Engineer: A methionine on a loop just past a helix stands out at this site on the target, a STAS/SEC14 domain-containing protein from Chloroflexota. The binder is a nanobody, numbered sequentially rather than by an antibody scheme.

The target sequence is: MQNFVEWATEEQNSLLYVFRGTWNWDEVEDTVIEGDLLMNEVMHPVNIILDIQNAGNLLGPGFLVHARRIFGVAHPNCSGRIVLIQADPTIHSVHTLLNRAFSPIFSQIDVYYADSYEEAARLLSHRNGHPNTY

The starting nanobody is: QVQLQESGGGLVQAGGSLRLSCAASGNIFRIYPMGWYRQAPGKEREFVASISSGGIANYADSVKGRFTISRDNAKNTVYLQMNSLKPEDTAVYYCAVRVSLSRSQVIGYLYWGQGTQVTVSS

The two are predicted to dock like this:
């Protein structure tokens, strides 16, 4: 199963990132670049849906260096709303480390958890809080 | 370098209509996403409407059903038809375009117009 990013909806307002198998930081970077290229084609806020297996592949030597390189600059179209699909326990550890490492930058990021793509879509369609204003 | 020229702003009574236009010129080599943002005094600039490079329109909830975005690709011009205007729609409206030239330009350049004032009186 290869890693990929694609539009989750016909409205082009949510990107779905899928990470499966024994992926590594180079594959994360390539996929994030592809997502940024997709976001270059719109002018509206874009939500993120993450479907990640084996998130433990991220934990190890150089985690903070890789995370800063890849996640230190968000695309300006990112809404700041992220839904994590059926996260295994490891993804919670990764999320906690990212929040600690990038707390001043990510204080405006809303993270949600969902058991399915349908629930993710529902969570993102019911926005009434503080969307990213850019 | 890209230049954006907005037009069509003005003073209108609540319930009225205005049509904004934004013409893009300069280094334009394909169809790029374009959109409208607005900024009221003392508030942050907010998204209003956009049309993607593929022609998909998106709207802020506050304007959905009242505003319509469209584009003339041959003229590199985007339009915003604003119906049923409310005093809350009073703002400077800014046109924007995101230009990306190649995969080596991971995040495209964002160009802004100078803005056009829309004032809705009650």
């Amino acid at each position: 199963m290869q890693n990929f990013v694609e539009w989750a909806t016909e409205e082009q307002n949510s990107l779905l990132y899928v990470f499966r198998g024994t992926w590594n930081w180079d594959e994360v970077e390539d996929t994030v670049i592809e997502g940024d290229l997709l976001m270059n084609e719109v002018m509206h806020p874009v939500n993120i849906i993450l479907d990640i297996q084996n998130a433990g592949n991220l934990l190890g030597p150089g985690f903070l260096v890789h995370a800063r390189r890849i996640f230190g600059v968000a695309h300006p179209n990112c809404s700041g709303r992220i839904v994590l699909i059926q996260a295994d326990p490891t993804i919670h550890s990764v999320h906690t480390l990212l929040n600690r490492a990038f707390s001043p930058i990510f204080s405006q990021i809303d993270v949600y958890y969902a058991d399915s793509y349908e629930e993710a879509a529902r969570l993102l369609s019911h926005r009434n809080g503080h969307p990213n204003t850019y | 370098q890209v230049q954006l020229q907005e037009s069509g702003g003005g003073l209108v009574q609540a319930g009225g209509s205005l049509r904004l236009s934004c013409a893009a010129s300069g280094n334009i080599f394909r169809i790029y996403p374009m959109g409208w943002y607005r900024q009221a005094p003392g508030k942050e600039r907010e998204f209003v409407a956009s049309i993607s490079s593929g022609g998909i329109a998106n709207y802020a909830d506050s304007v959905k059903g009242r505003f319509t975005i469209s584009r003339d690709n041959a003229k590199n011009t985007v339009y915003l038809q604003m119906n049923s205007l409310k005093p809350e729609d009073t703002a400077v409206y800014y046109c924007a375009v995101r230009v990306s030239l190649s995969r080596s330009q991971v995040i495209g350049y964002l160009y802004w117009g100078q803005g056009t004032q829309v004032t809705v009186s009650s």

Analyst: That methionine is the target's M43. All structures and outcomes here come from computation, not experiment. Each trial makes replacements in the nanobody and is compared with the template, the best design so far.

Engineer: R30, in CDR1, forms a salt bridge with the target's E41. Is R30N predicted to be deleterious to binding?

Analyst: Yes, deleterious, and no reliable complex emerges. Neutral asparagine cannot replace the charge pairing, which this starting arrangement may need.

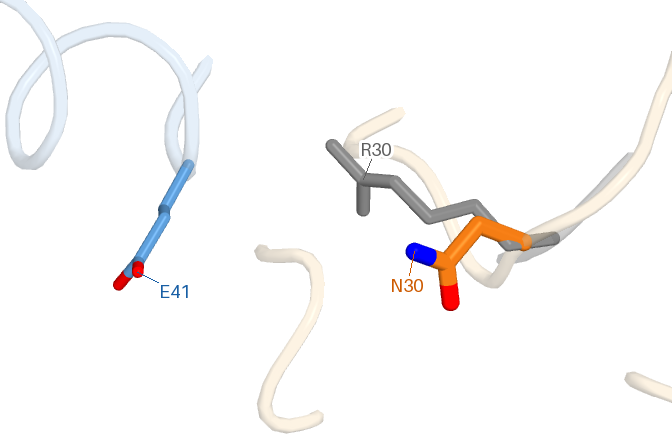
R30N beside the target's E41, with the old side chain gray, the new one orange and target residues blue. Only one of the repeated predictions is pictured each time, with dashes for its possible hydrogen bonds; some don't hold up in repeat predictions, and the text doesn't count them.

Engineer: R98, in CDR3, lies against the target's N40 and H75. Is R98V predicted to be better, worse or the same?

Analyst: Worse, with no trustworthy placement. Short, branched valine probably lacks the reach to fill arginine's space.

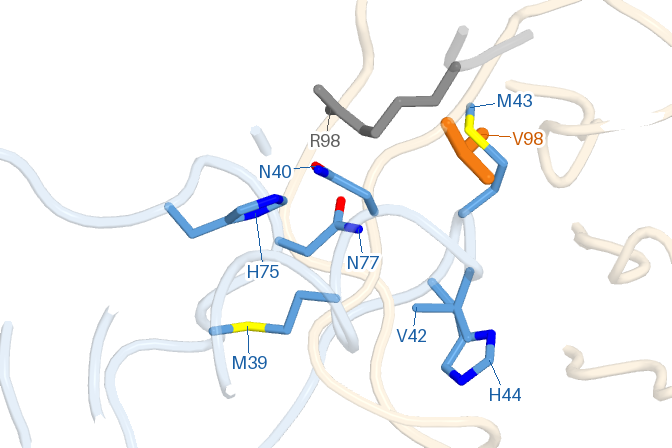
R98V laid onto the earlier pose, near the target's N40, V42, H75 and N77.

Engineer: N58, in CDR2, hydrogen-bonds to the target's E11 backbone and to H44, which it also rests against. What's the likely effect of N58S?

Analyst: Likely no real change. Serine still touches H44 but loses the hydrogen bonds, so they seem to contribute little. The template keeps N58.

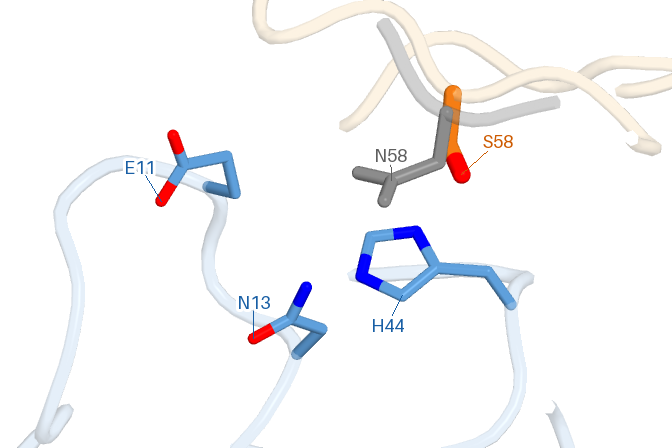
N58S with the target's E11, N13 and H44.

Engineer: I56 in CDR2 contacts the target's E11 and Q12. In CDR3, Q105 grazes the target's L37 and N40, and L110 meets M43. Is I56T+Q105E+L110R deleterious?

Analyst: Yes, by prediction, and the model cannot settle on a complex. Glutamate near an acidic helix or arginine against methionine could be unfavorable, but this trial cannot separate the replacements.

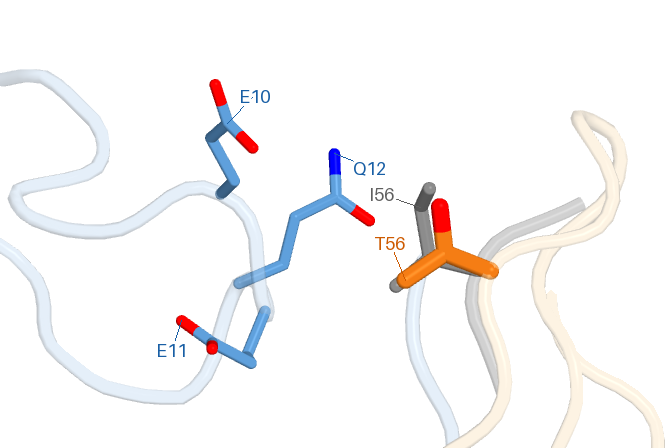
I56T laid onto the earlier pose, near the target's E10, E11 and Q12.

Engineer: Take L110 alone, with its contact to the target's M43. How does L110A compare with the template?

Analyst: It is predicted to be worse, without a dependable binding mode. Alanine presumably removes nonpolar cover that M43 needs in this arrangement.

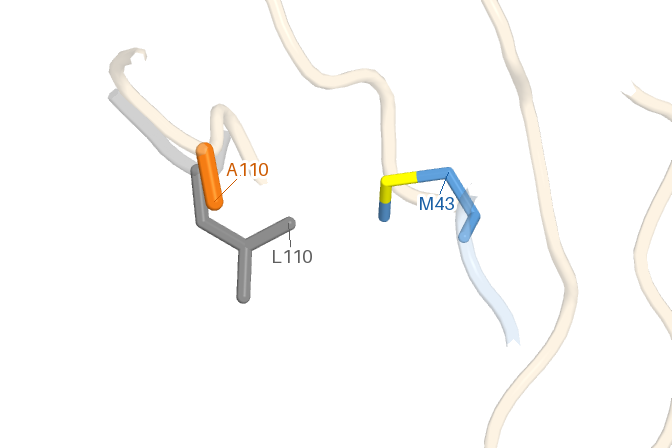
L110A beside the target's M43.

Engineer: P33 in CDR1 lies along the target's E41, V42 and M43, and R98 meets N40 and H75. V106 in CDR3 touches the target's I33 and D36, and its backbone bonds to N40. What's the likely effect of P33T+R98E+V106G?

Analyst: Likely a loss in binding, with no convincing complex. Glycine removes a nonpolar side chain, glutamate reverses a charge and threonine adds polarity. Any of these could be responsible.

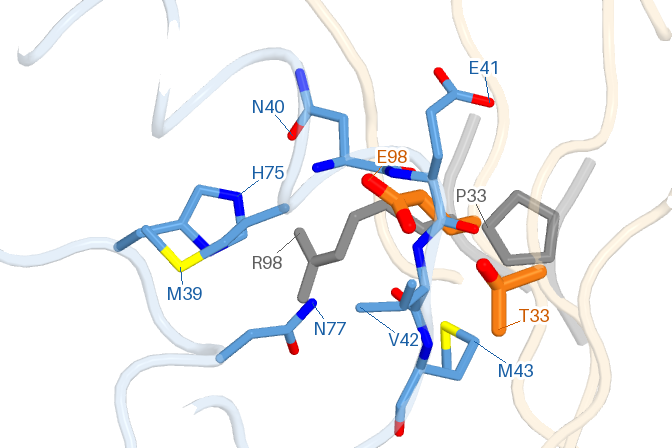
R98E and P33T laid onto the earlier pose, along the target's M39 to M43, H75 and N77.

Engineer: Is I56T by itself deleterious, given that isoleucine sits against the target's E11 and Q12?

Analyst: No, it is predicted to be highly advantageous, and it becomes the template. T56 makes no lasting target contact, and the nanobody shifts. Its Y32 now meets the target's N40 and E41, and P33 reaches N40. The R30 salt bridge disappears, as do the contacts of P33 with V42 and framework F47 with H44.

Releasing the E11 and Q12 edge may let CDR1 sit better on the helix end, though the contacts don't establish why. The earlier loss with Q105E and L110R now points toward one or both of those.

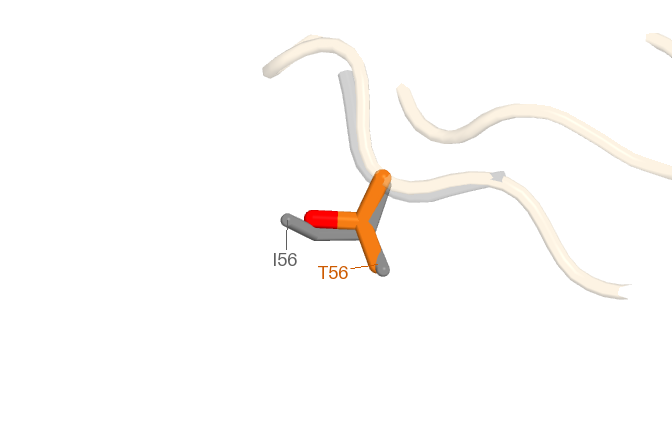
I56T with the old binder laid onto the new pose, and no target residue close enough to draw.

Engineer: Now Y32 touches the target's N40 and E41, and P33 touches those and M43. R98 lies against N40 and hydrogen-bonds to its backbone and to N77. Is Y32R+P33T+R98E better, worse or the same?

Analyst: Far worse in the prediction, which finds no credible docking. Losing the aromatic ring and arginine's hydrogen-bond donors could both disturb the region around N40, but no single replacement can be blamed.

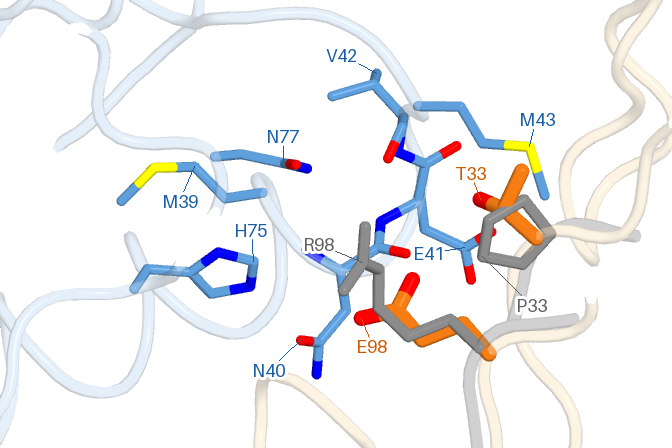
R98E and P33T laid onto the earlier pose, near the target's N40, E41, M43 and N77.

Engineer: S52, in CDR2, only brushes the target's E41. What's the likely effect of S52R?

Analyst: Likely a large loss, and the placement becomes unreliable. A nearby glutamate might seem to suit arginine, but there is probably no room for so long a side chain.

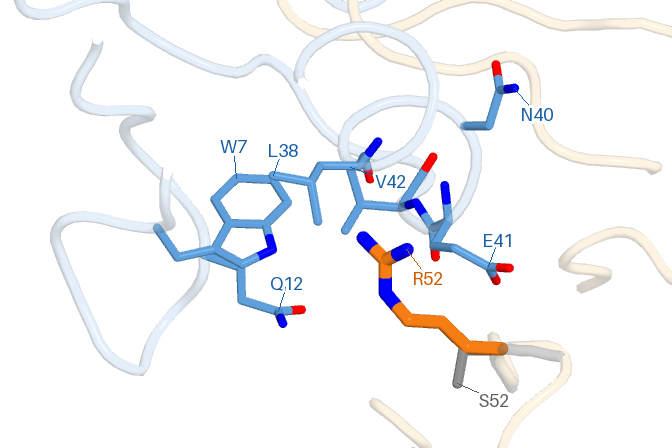
S52R laid onto the earlier pose, near the target's W7, Q12, L38 and E41.

Engineer: I107, in CDR3, rests on the target's D36, H75 and P76. Is I107F deleterious?

Analyst: Yes, it is predicted to be. The ring keeps those neighbors and adds the target's V73 and A74, while P33 regains V42. However, V106 loses the target's I33 and L37, and R98 loses its bond to the N40 backbone. The larger group seems to gain its contacts by prying CDR3 away from the helix.

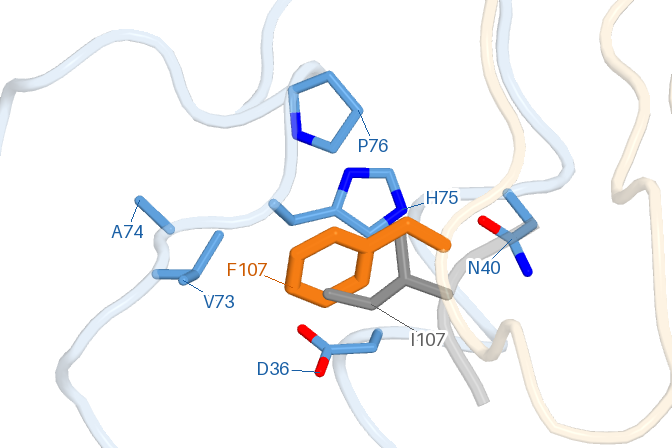
I107F among the target's D36, N40, V73, A74, H75 and P76.

Engineer: P33 contacts the target's N40, E41 and M43, S52 skims E41, and Y109 in CDR3 has no consistent partner. How does P33V+S52A+Y109E compare with the template?

Analyst: It is predicted to be better, and all its replacements carry forward. V33 makes a backbone-to-backbone hydrogen bond with the target's N40, bonds to E41 through its own backbone, and nestles against E41, V42 and M43. A52 settles against E41, while E109 has no stable contact. Framework Y37 and F47 close onto M43, and R98 loses its bond to N77.

Unlike proline, valine has a backbone NH to donate, which plausibly helps. Still, the gain belongs to the combination.

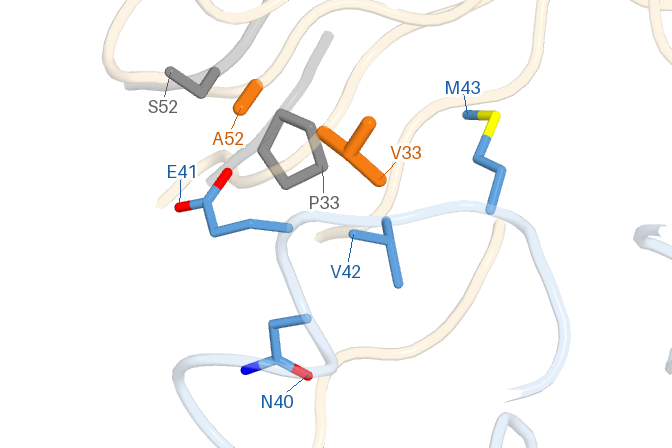
P33V and S52A beside the target's N40, E41, V42 and M43.

Engineer: R98 now lies against the target's N40 and hydrogen-bonds to the V42 backbone. What's the likely effect of R98E alone?

Analyst: Likely a large loss. Glutamate still touches N40 and bonds to N77, and the nanobody's N58 and A96 gain contacts. But the V42 bond goes, V33 loses its backbone pairing with N40, and Y32 leaves the target's L37 and E41. With valine also unfavorable here, the site appears to want arginine's length and hydrogen-bond donors.

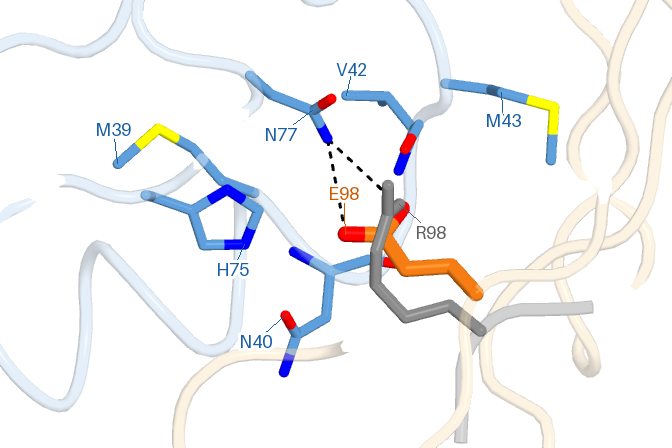
R98E near the target's N40, V42, H75 and N77.

Engineer: A96, at the base of CDR3, only just reaches the target's M43. Is A96V deleterious?

Analyst: No, it is predicted to be neutral. Valine makes fuller contact with M43, but that methionine may already be covered well enough. The template keeps alanine.

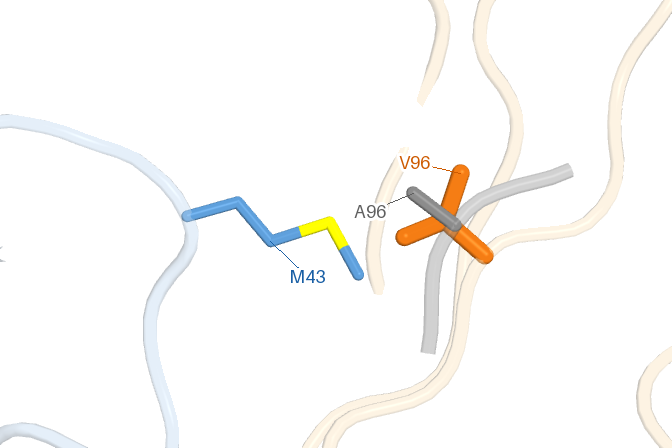
A96V beside the target's M43.

Engineer: V33 has backbone bonds to the target's N40 and E41, and lies along E41, V42 and M43. Is V33W better, worse or the same?

Analyst: Far worse, as modelled. Tryptophan touches the same stretch and bonds to the V42 backbone, but the bonds to N40 and E41 vanish, and A52 loses E41. Its bulk probably holds the main chains apart.

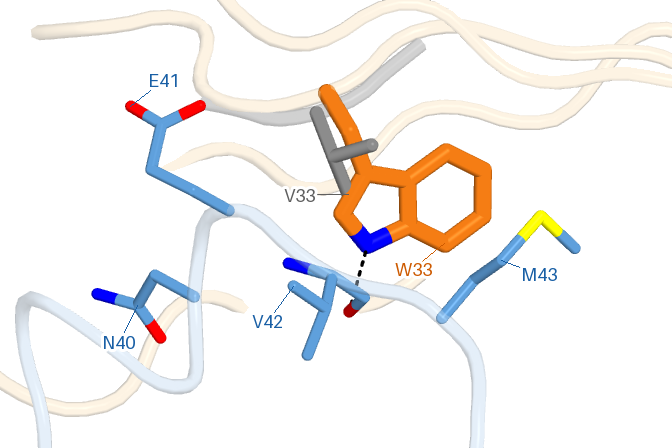
V33W against the target's N40, E41, V42 and M43.

Engineer: S53, in CDR2, hydrogen-bonds to the target's E41 through both backbone and side chain. What's the likely effect of S53R?

Analyst: Likely no real change, so serine stays. Arginine keeps the backbone bond, loses the side-chain one and forms no salt bridge. The backbone seems to be what matters here.

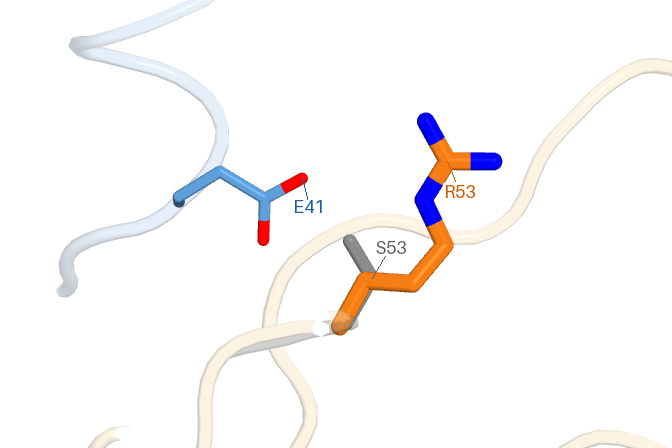
S53R beside the target's E41.

Engineer: A52 sits against the target's E41. Is A52V deleterious?

Analyst: Yes, strongly so in the prediction. Valine still touches E41 and R98 regains N77, but V33 loses V42 and its backbone bonds to N40 and E41. Together with the arginine result, this suggests that even modest bulk at 52 wedges the interface open.

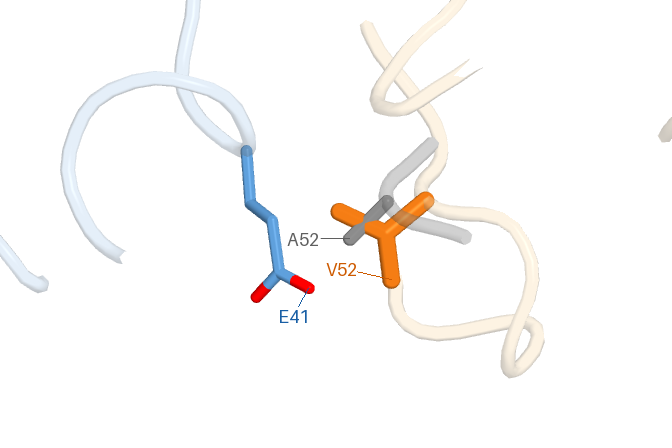
A52V beside the target's E41.

Engineer: Which design is best overall?

Analyst: The one carrying P33V+S52A+I56T+Y109E. It is predicted to bind far better than the start, with a confidently modelled interface.

Its sequence is: QVQLQESGGGLVQAGGSLRLSCAASGNIFRIYVMGWYRQAPGKEREFVASIASGGTANYADSVKGRFTISRDNAKNTVYLQMNSLKPEDTAVYYCAVRVSLSRSQVIGELYWGQGTQVTVSS

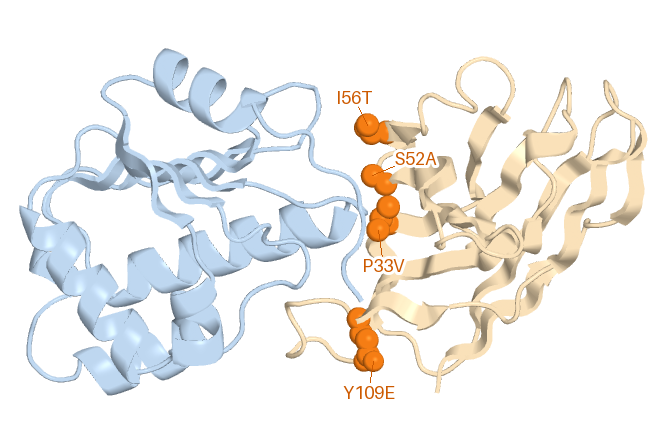
The whole final complex, with the target pale blue, the binder pale orange and side chains that differ from the start as orange spheres.

Engineer: What does this target want from a binder?

Analyst: The predictions favor a close fit along the target's N40 to M43, secured largely by backbone hydrogen bonds. The nanobody's V33, V106 and G108 bond to N40, and V33 and S53 to E41. Position 33 suits a compact side chain, 52 a very small one, and 98 an arginine reaching the V42 backbone.

Around that core, Y32 covers the target's L37, N40 and E41, while Y37, F47 and S50 surround M43. Aliphatic V106 meets the target's I33 and L37, and I107 meets D36, H75 and P76. Threonine is favored over isoleucine at 56, and the replacements tried at 53, 58 and 96 matter little.

The predictions argue against tryptophan at 33, valine or arginine at 52, phenylalanine at 107, and valine or glutamate at 98. Extra contacts are not expected to pay when they cost the hydrogen bonds around the target's N40 and E41.